Substitutions in an antibody against an Icd-like protein

The target is the host cell division inhibitor Icd-like protein from Enterobacterales: MKSRSISRKNNGSGEQRFFVLGYAVNKRGLTKHAHATVYGTGPGEAIRRAAEGLEELGMTHFRALKVTQLSA

The starting binder is an antibody Fv, with its heavy chain (HC) and light chain (LC) each numbered sequentially: VH: QVQLVQSGAEVKKPGSSVKVSCKASGGTLRGSFIHWVRQAPGQGLEWMGIIDSKGYFFYYNQRFKGRVTITADESTSTAYMELSSLRSEDTAVYYCARRDVRRGLGRGLDVWGQGTLVTVSS VL: DIVMTQTPLSLSVTPGQPASISCRSSQSLLNDDDVTNLHWYLQKPGQSPQLLIYEVSNRFSGVPDRFSGSGSGTDFTLKISRVEAEDVGVYYCMQSTPSQSTFGQGTKLEIK

Predicted structure:
């Protein structure tokens, strides 16, 4: 039911906020719970941006389990 | 050597919003996370949230969730913090600070802005 | 949320004497990432905070060797072997996970 017309933003660029939950591997090679909050236009971009941001924090091989849009 | 230069002091009425800027000078924010930290008069440091230099990846302190919006513009090397629905207890100095992370390294907040006093009064 | 508790909240030290500041986390910092992201800052009067020690024990560039950090798990310590007048200010510990950073309450150091 939801359409692209609800893509209005929380960051001034027309992007929505997403919470992405999953698992990633830390620098010791251990799998840990991981979560991220990202701006994006949809769930796919949210997962990619979550993975990219987590990599900058030293968490690799992110696998998303759940993506929740935070704005109405 | 990167320096963080913040926008000037502001006086605001309760219920309004404030937006503080934090611009990198003498370098870029690439490879960094920008943190926002505030300090009420005579009080300690309170972490507000972070954003990456591209402006896509963020976390907020749960205490400010819903009132805080943190953004960044990579092309201008500027981060922003907006706090809405201001109250008198939001009177504080607001700092931005950089965490320069290389792959596999974290170094704490190694560069701090000069601080921006926001006063909320009637 | 991880709570960081500093002790003491204030101390007064004769110049040349040692000082020790404790920082305790409400849960172990070993399990949040590969590195214990526990850092120490000094805020001198009228100034922005400045980084002293990163990742428990590493002195930041330009920090004198009289400053040292130690600890693991939940208990961390900042030591100043010989306090000098320039060391006055408020000391903060900070922990970071990927999603949250938390400061201790601060420890005010004064010269007596």
């Amino acid at each position: 039911m939801k359409s692209r017309s609800i893509s209005r933003k929380n960051n001034g660029s027309g992007e929505q906020r997403f919470f992405v939950l999953g698992y990633a591997v830390n620098k010791r090679g251990l799998t840990k719970h991981a979560h991220a909050t990202v701006y994006g236009t949809g769930p796919g971009e949210a997962i990619r941006r979550a993975a990219e941001g987590l990599e900058e924090l030293g968490m690799t091989h992110f696998r998303a389990l759940k993506v929740t849009q935070l704005s109405a | 050597q990167v320096q963080l230069v913040q926008s000037g002091a502001e006086v605001k009425k309760p219920g309004s919003s404030v937006k503080v800027s934090c611009k990198a000078s003498g370098g870029t924010l690439r490879g960094s996370f920008i943190h926002w930290v505030r300090q009420a008069p005579g009080q300690g440091l309170e972490w507000m949230g972070i954003i990456d230099s591209k402006g896509y990846f963020f976390y907020y302190n749960q205490r400010f969730k819903g009132r805080v919006t943190i953004t960044a513009d990579e092309s201008t090397s500027t981060a922003y913090m907006e706090l809405s629905s201001l109250r008198s207890e939001d009177t504080a100095v607001y700092y931005c600070a950089r965490r320069d992370v290389r792959r596999g390294l974290g170094r704490g907040l190694d560069v701090w802005g000069q601080g921006t006093l926001v006063t909320v009064s009637s | 949320d991880i709570v960081m508790t500093q002790t003491p909240l204030s101390l007064s030290v004769t110049p040349g004497q040692p000082a020790s500041i404790s920082c305790r986390s409400s849960q172990s910092l070993l399990n949040d990432d590969d590195v214990t992201n526990l850092h120490w800052y000094l805020q001198k009067p009228g100034q922005s905070p400045q980084l002293l020690i990163y990742e428990v024990s590493n002195r930041f560039s330009g920090v004198p060797d009289r400053f040292s950090g130690s600890g693991s798990g939940t208990d961390f310590t900042l030591k100043i072997s010989r306090v000098e007048a320039e060391d006055v200010g408020v000391y903060y510990c900070m922990q970071s996970t990927p999603s949250q950073s938390t400061f201790g309450q601060g420890t005010k150091l004064e010269i007596k």

All structures and binding outcomes here are computed predictions, not measurements.

1. What happens with HC F57L, LC D34N and LC S99G? HC F57 lies between a target strand (A36, V38) and helix (A50, G53, L54, L57), LC D34 hydrogen-bonds to target N26, and LC S99 grazes target H35. The result is a predicted loss against the starting design, our first reference. Leucine reaches only target V38 and G53, asparagine gives up the bond, and glycine makes no lasting contact. Any of these could contribute.

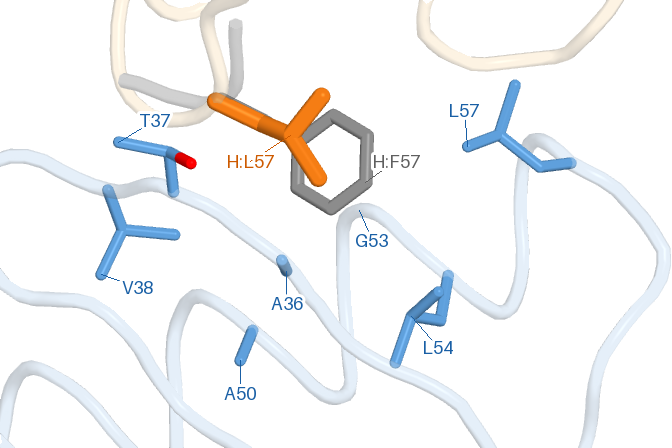
HC F57L, with the old side chain gray, the new one orange, and target residues including V38, G53 and L57 blue. These views use one predicted model apiece and draw its polar contacts as dashes; the text counts only contacts that most of the models share.

2. How do HC R103K and LC V35Y fare? The arginine has no stable target contact, and the valine only brushes target K27. This variant is inferior by the score. Lysine also stays clear of the target and tyrosine just reaches target R28, so the contacts offer little explanation.

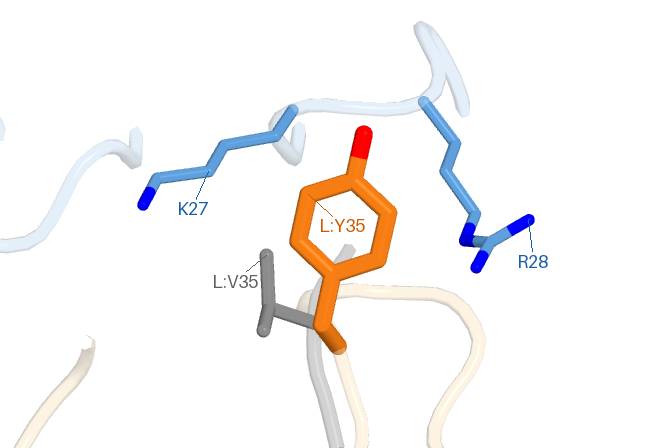
LC V35Y beside target K27 and R28.

3. What about HC F57Y with HC G104D? The phenylalanine spans the target's strand and helix, while the glycine skims target K27. The pair makes a poorer predicted binder. The pose shifts, tyrosine rests on target A36, G53 and L57, and aspartate finds no steady partner. The added hydroxyl may suit this nonpolar patch badly, though its effect is not isolated.

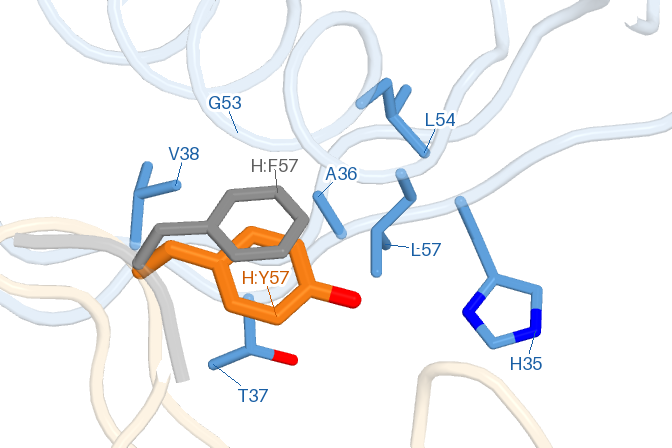
HC F57Y among target A36, V38, G53 and L57.

4. What do HC K54H and LC D34Q do? They replace a salt bridge to target E52 and a hydrogen bond to target N26, respectively. Together they are predicted to be deleterious. Histidine merely grazes target E56, and glutamine leans on target R28. Being shorter than lysine and mostly uncharged, histidine is probably a poorer match for the acidic side of the helix.

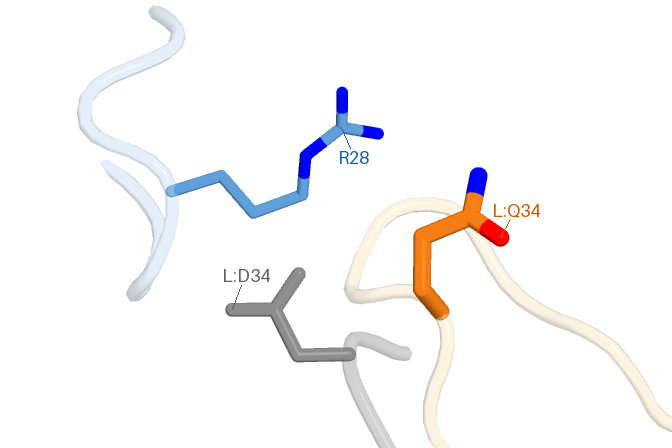
LC D34Q near target R28, with the old binder overlaid on the new pose.

5. How does HC F57L behave alongside LC V35D? The ring covers the strand and helix, and the valine lightly touches target K27. The combination is predicted to be about neutral, so the reference stays. Leucine keeps target A36, G53 and L57, while LC D35 and D34 both form salt bridges to target K27. These may offset lost packing, or leucine may simply be adequate.

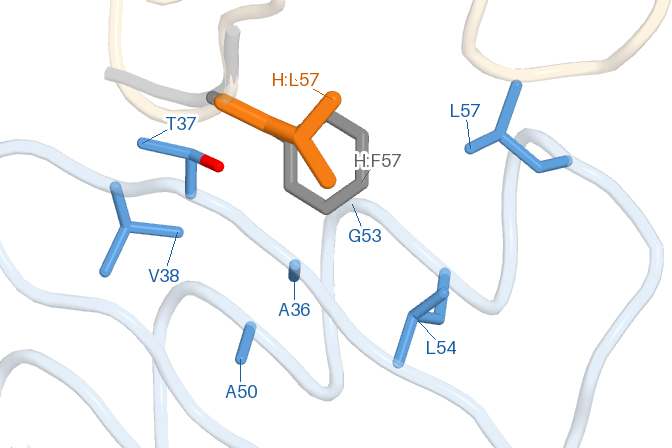
HC F57L with target A36, G53, L57 and their neighbors.

6. What follows from HC I51R and LC D34G? The isoleucine makes marginal contact with target Y39, and the aspartate bonds to target N26. A large predicted loss follows, and the antibody cannot be placed reliably. Position 51 usually faces into the heavy domain, so a charge there might disturb the binding loop, while glycine could loosen the LC loop.

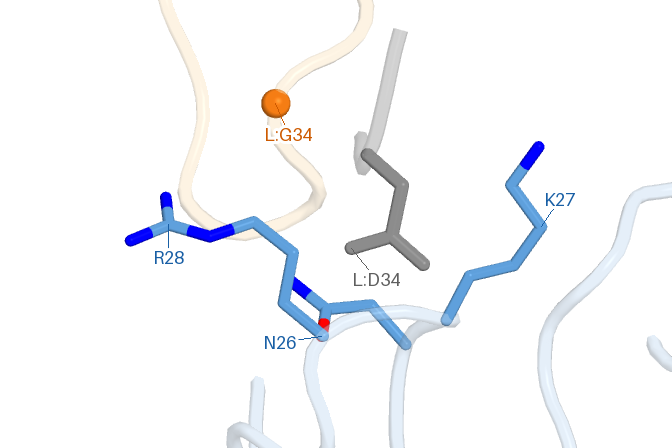
LC D34G overlaid on the earlier design's pose, near target N26, K27 and R28.

7. What is the effect of HC F58P with HC Y59R? HC F58 touches target R17, T37, V38 and Y39 and pairs backbones with T37. HC Y59 lies against target H35 and A36, bonding to the H35 backbone. By the model, this variant is far less likely to bind, and its pose is uncertain. Proline lacks a backbone NH and may break the pairing, while both aromatic surfaces disappear.

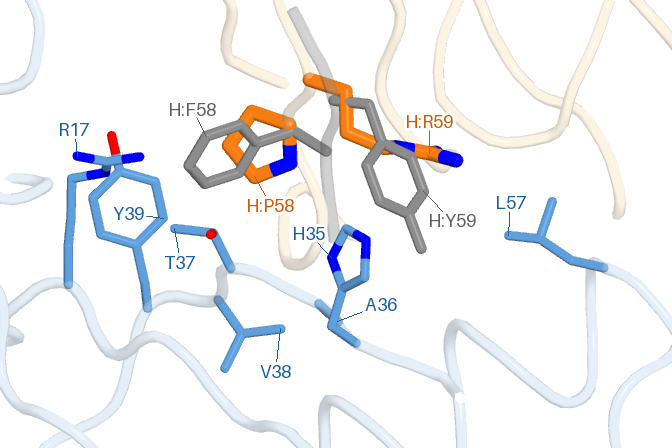
HC F58P and Y59R by target R17 and the H35 to Y39 strand.

8. Where do HC F57A, R99Q and G104D lead? HC F57 nestles between strand and helix, whereas HC R99 and G104 only skim target L57 and K27, respectively. The trio is far inferior by the score. No dependable pose emerges. Shrinking the ring to a methyl group is a plausible cause, as it would leave the nonpolar patch uncovered.

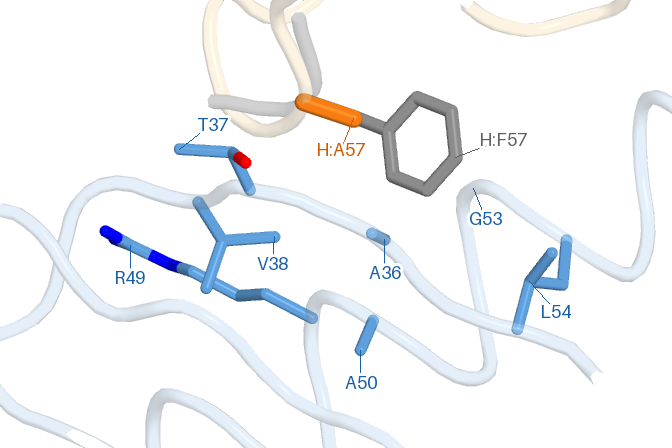
HC F57A facing target A36, V38, A50, G53 and L54.

9. What if HC F57A and R99Q come with LC N37Q instead? The HC positions contact the target as before, and the asparagine has no regular partner there. This is a much poorer predicted binder, with no trustworthy pose. HC G104D is therefore not required for such a drop, which points toward the shared substitutions.

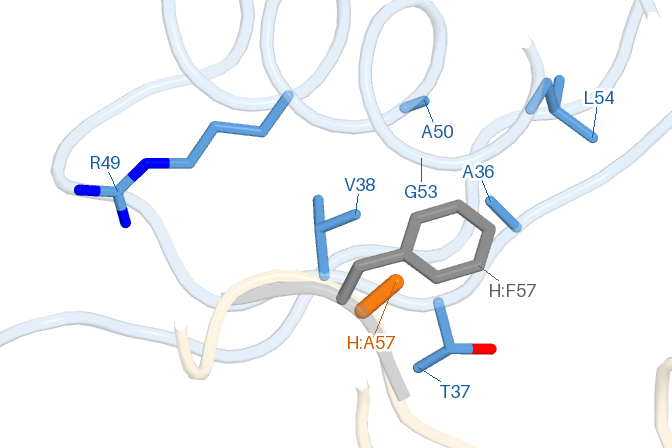
HC F57A between the target strand at V38 and helix at G53.

10. How does HC F57L do with HC D100E? The phenylalanine touches both strand and helix, while the aspartate has no persistent target contact. By the score, the variant is about level with the reference. Leucine contacts target A36, V38 and G53, and glutamate adds no contact. With no new salt bridge to compensate, a sizeable nonpolar side chain appears sufficient at HC 57.

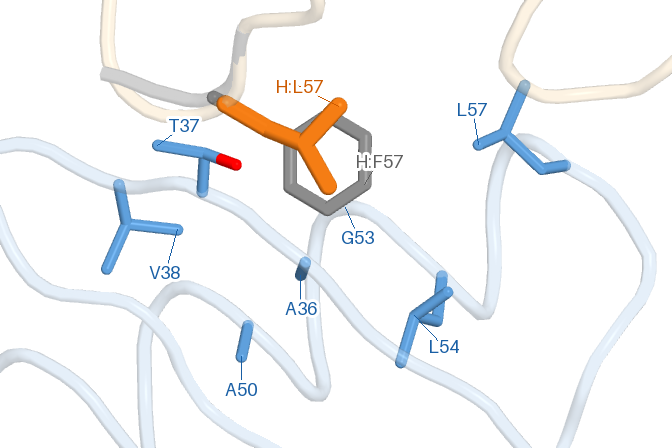
HC F57L against target residues including A36, V38 and G53.

11. What comes of HC F57A, HC F58P and LC P98I? The two rings cover the target's nonpolar patch and strand edge, and the proline brushes target L57. The set is predicted to be strongly deleterious. The pose is too uncertain to read, but removing both rings and a backbone hydrogen-bond donor could undermine the center of the interface.

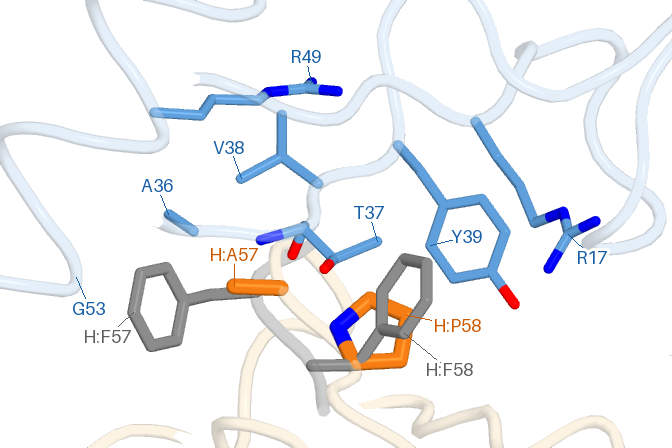
HC F57A and F58P overlaid on the earlier design's pose, near target T37, V38, Y39 and G53.

12. And HC F57A with only LC P98I? This changes the ring between strand and helix and the proline beside target L57, leaving HC F58 intact. The predicted loss is again large, with no reliable placement. Every variant with alanine at HC 57 has fared this way, making it the leading suspect, although it is never tested alone.

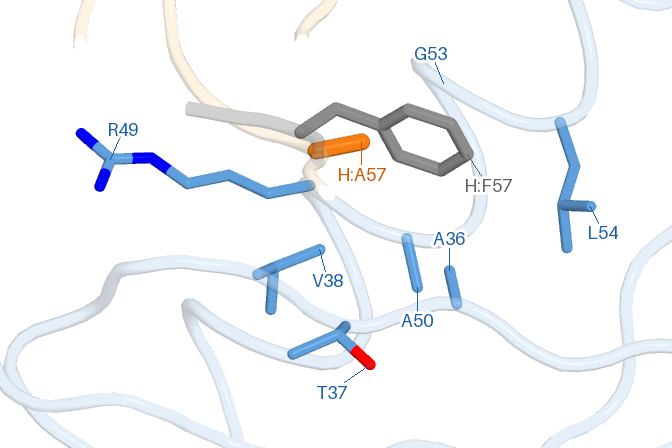
HC F57A near target V38, R49, A50 and G53.

13. What changes with HC Y56Q and LC D34W? The tyrosine pairs backbones with target Y39 and rests on target R49, and the aspartate bonds to target N26. This variant is a better predicted binder and becomes the reference. Glutamine preserves both HC contacts, tryptophan lies against target R28, and LC D32 settles against target N26. An indole ring suits arginine's flat, charged end, which may help, but either substitution could be responsible.

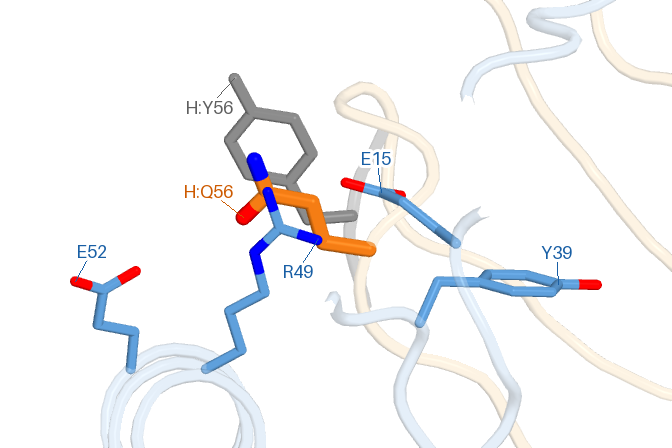
HC Y56Q with target E15, Y39, R49 and E52.

14. How does this reference respond to HC F57T and F58Y? The first ring bridges strand and helix, and the second touches target R17 and T37 through Y39. The variant is much less likely to bind, by the model. Tyrosine retains the strand pairing but loses target R17, and threonine reaches only target V38 and G53. Threonine is probably too small and polar for this site.

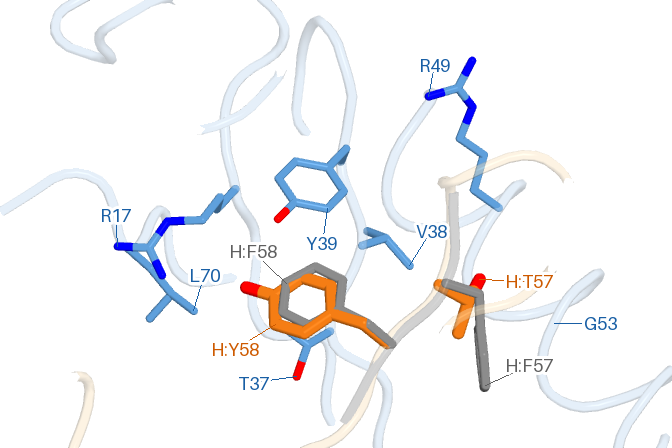
HC F57T and F58Y near target R17, T37, V38, Y39 and G53.

15. What if a hydroxyl moves between rings, through HC F57Y and Y59F? HC F57 occupies the nonpolar patch, while HC Y59 contacts target H35 and A36 and bonds to the H35 backbone. The exchange brings a large predicted loss and no credible pose. It likely puts a polar group in greasy surroundings while removing one that has a partner.

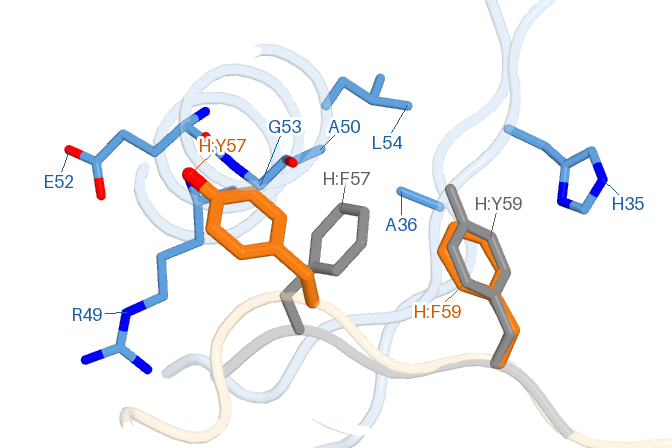
HC F57Y and Y59F overlaid on the earlier design's pose, by target H35, A36, G53 and L54.

16. What do HC F33Y, D52N and Q56F bring? HC F33 touches target E56 and L57, HC D52 sits near the like-charged E56, and HC Q56 contacts target Y39 and R49. They are predicted to be beneficial, and all three enter the reference. Tyrosine hydrogen-bonds to target E56, and asparagine removes the nearby negative charge. Phenylalanine keeps the old contacts and adds target E52, which also regains its salt bridge with HC K54. A better match to the acidic helix seems to outweigh LC D32 losing hold of target N26.

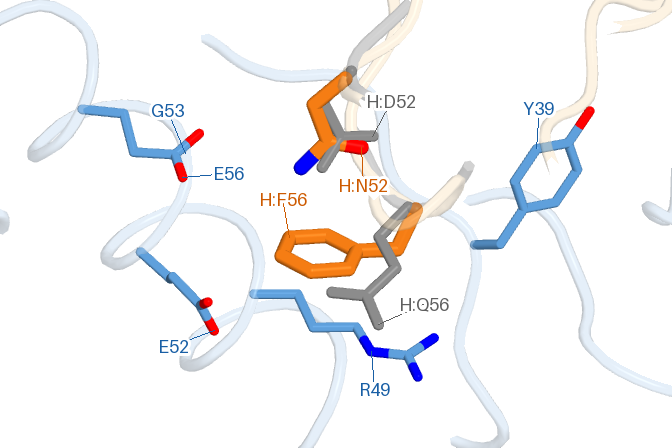
HC Q56F and D52N beside target Y39, R49, E52 and E56.

17. How do HC G106R and LC P98I compare with the reference? The glycine has no consistent target contact, and the proline now rests on target L57. The variant is superior by the score, and both substitutions are carried forward. Isoleucine touches target L57 and extends to M59, while arginine finds no lasting partner. Wider nonpolar packing is the likelier reason, though an indirect effect of arginine remains possible.

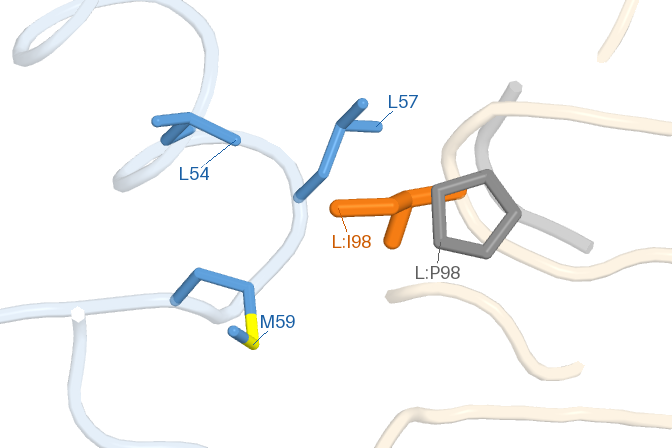
LC P98I next to target L54, L57 and M59.

18. What results from HC F58S and LC D33W? The phenylalanine lies along target T37, V38 and Y39, and the aspartate touches target K32. The design is a far poorer predicted binder. Serine keeps the backbone bond to target T37 but none of the packing, tryptophan only grazes target K27 and L57, and HC I70 loses its bond to target Y39. Backbone pairing alone may be insufficient at HC 58, though the LC substitution could share the blame.

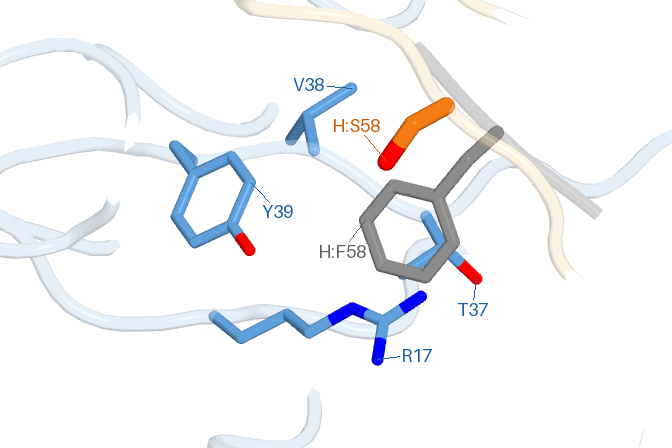
HC F58S with target R17, T37, V38 and Y39.

The best design overall comes from trial 17 and is far superior to the start by the score, with a confidently modelled interface. It carries HC F33Y, D52N, Y56F and G106R, plus LC D34W and P98I: VH: QVQLVQSGAEVKKPGSSVKVSCKASGGTLRGSYIHWVRQAPGQGLEWMGIINSKGFFFYYNQRFKGRVTITADESTSTAYMELSSLRSEDTAVYYCARRDVRRGLRRGLDVWGQGTLVTVSS VL: DIVMTQTPLSLSVTPGQPASISCRSSQSLLNDDWVTNLHWYLQKPGQSPQLLIYEVSNRFSGVPDRFSGSGSGTDFTLKISRVEAEDVGVYYCMQSTISQSTFGQGTKLEIK

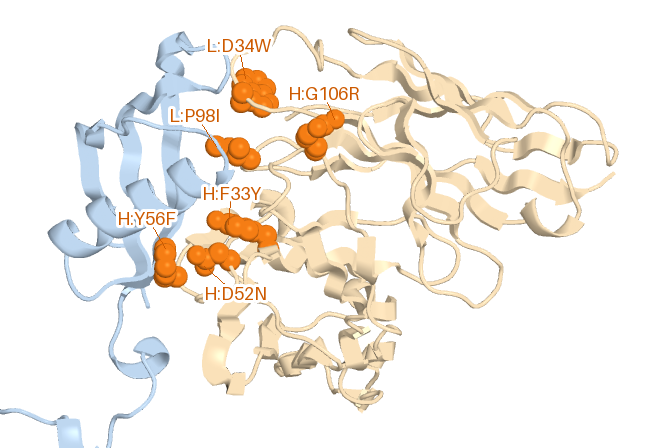
The final complex, with the target pale blue, the binder pale orange, and side chains that differ from the start as orange spheres.

What does this target want from a binder? The predictions favor an interface carried by HC 56 to 59, with the backbones of HC 56 and 58 paired to target Y39 and T37. They favor a large nonpolar side chain at HC 57, where phenylalanine is retained and leucine can be tolerated, along with phenylalanine at HC 58 over the strand and tyrosine at HC 59 bonding to target H35.

Near target E52 and E56, the preferred combination is a positive HC K54, a hydrogen-bonding HC Y33, a neutral HC N52 and an aromatic HC F56. At the edges, the favored design has tryptophan at LC 34 and a nonpolar LC I98 against target L57 and M59. The predictions argue against small or polar residues at HC 57, proline or serine at HC 58, and giving up the HC 59 hydroxyl or HC 54 charge. Because the substitutions come in groups, each single-position preference remains an inference.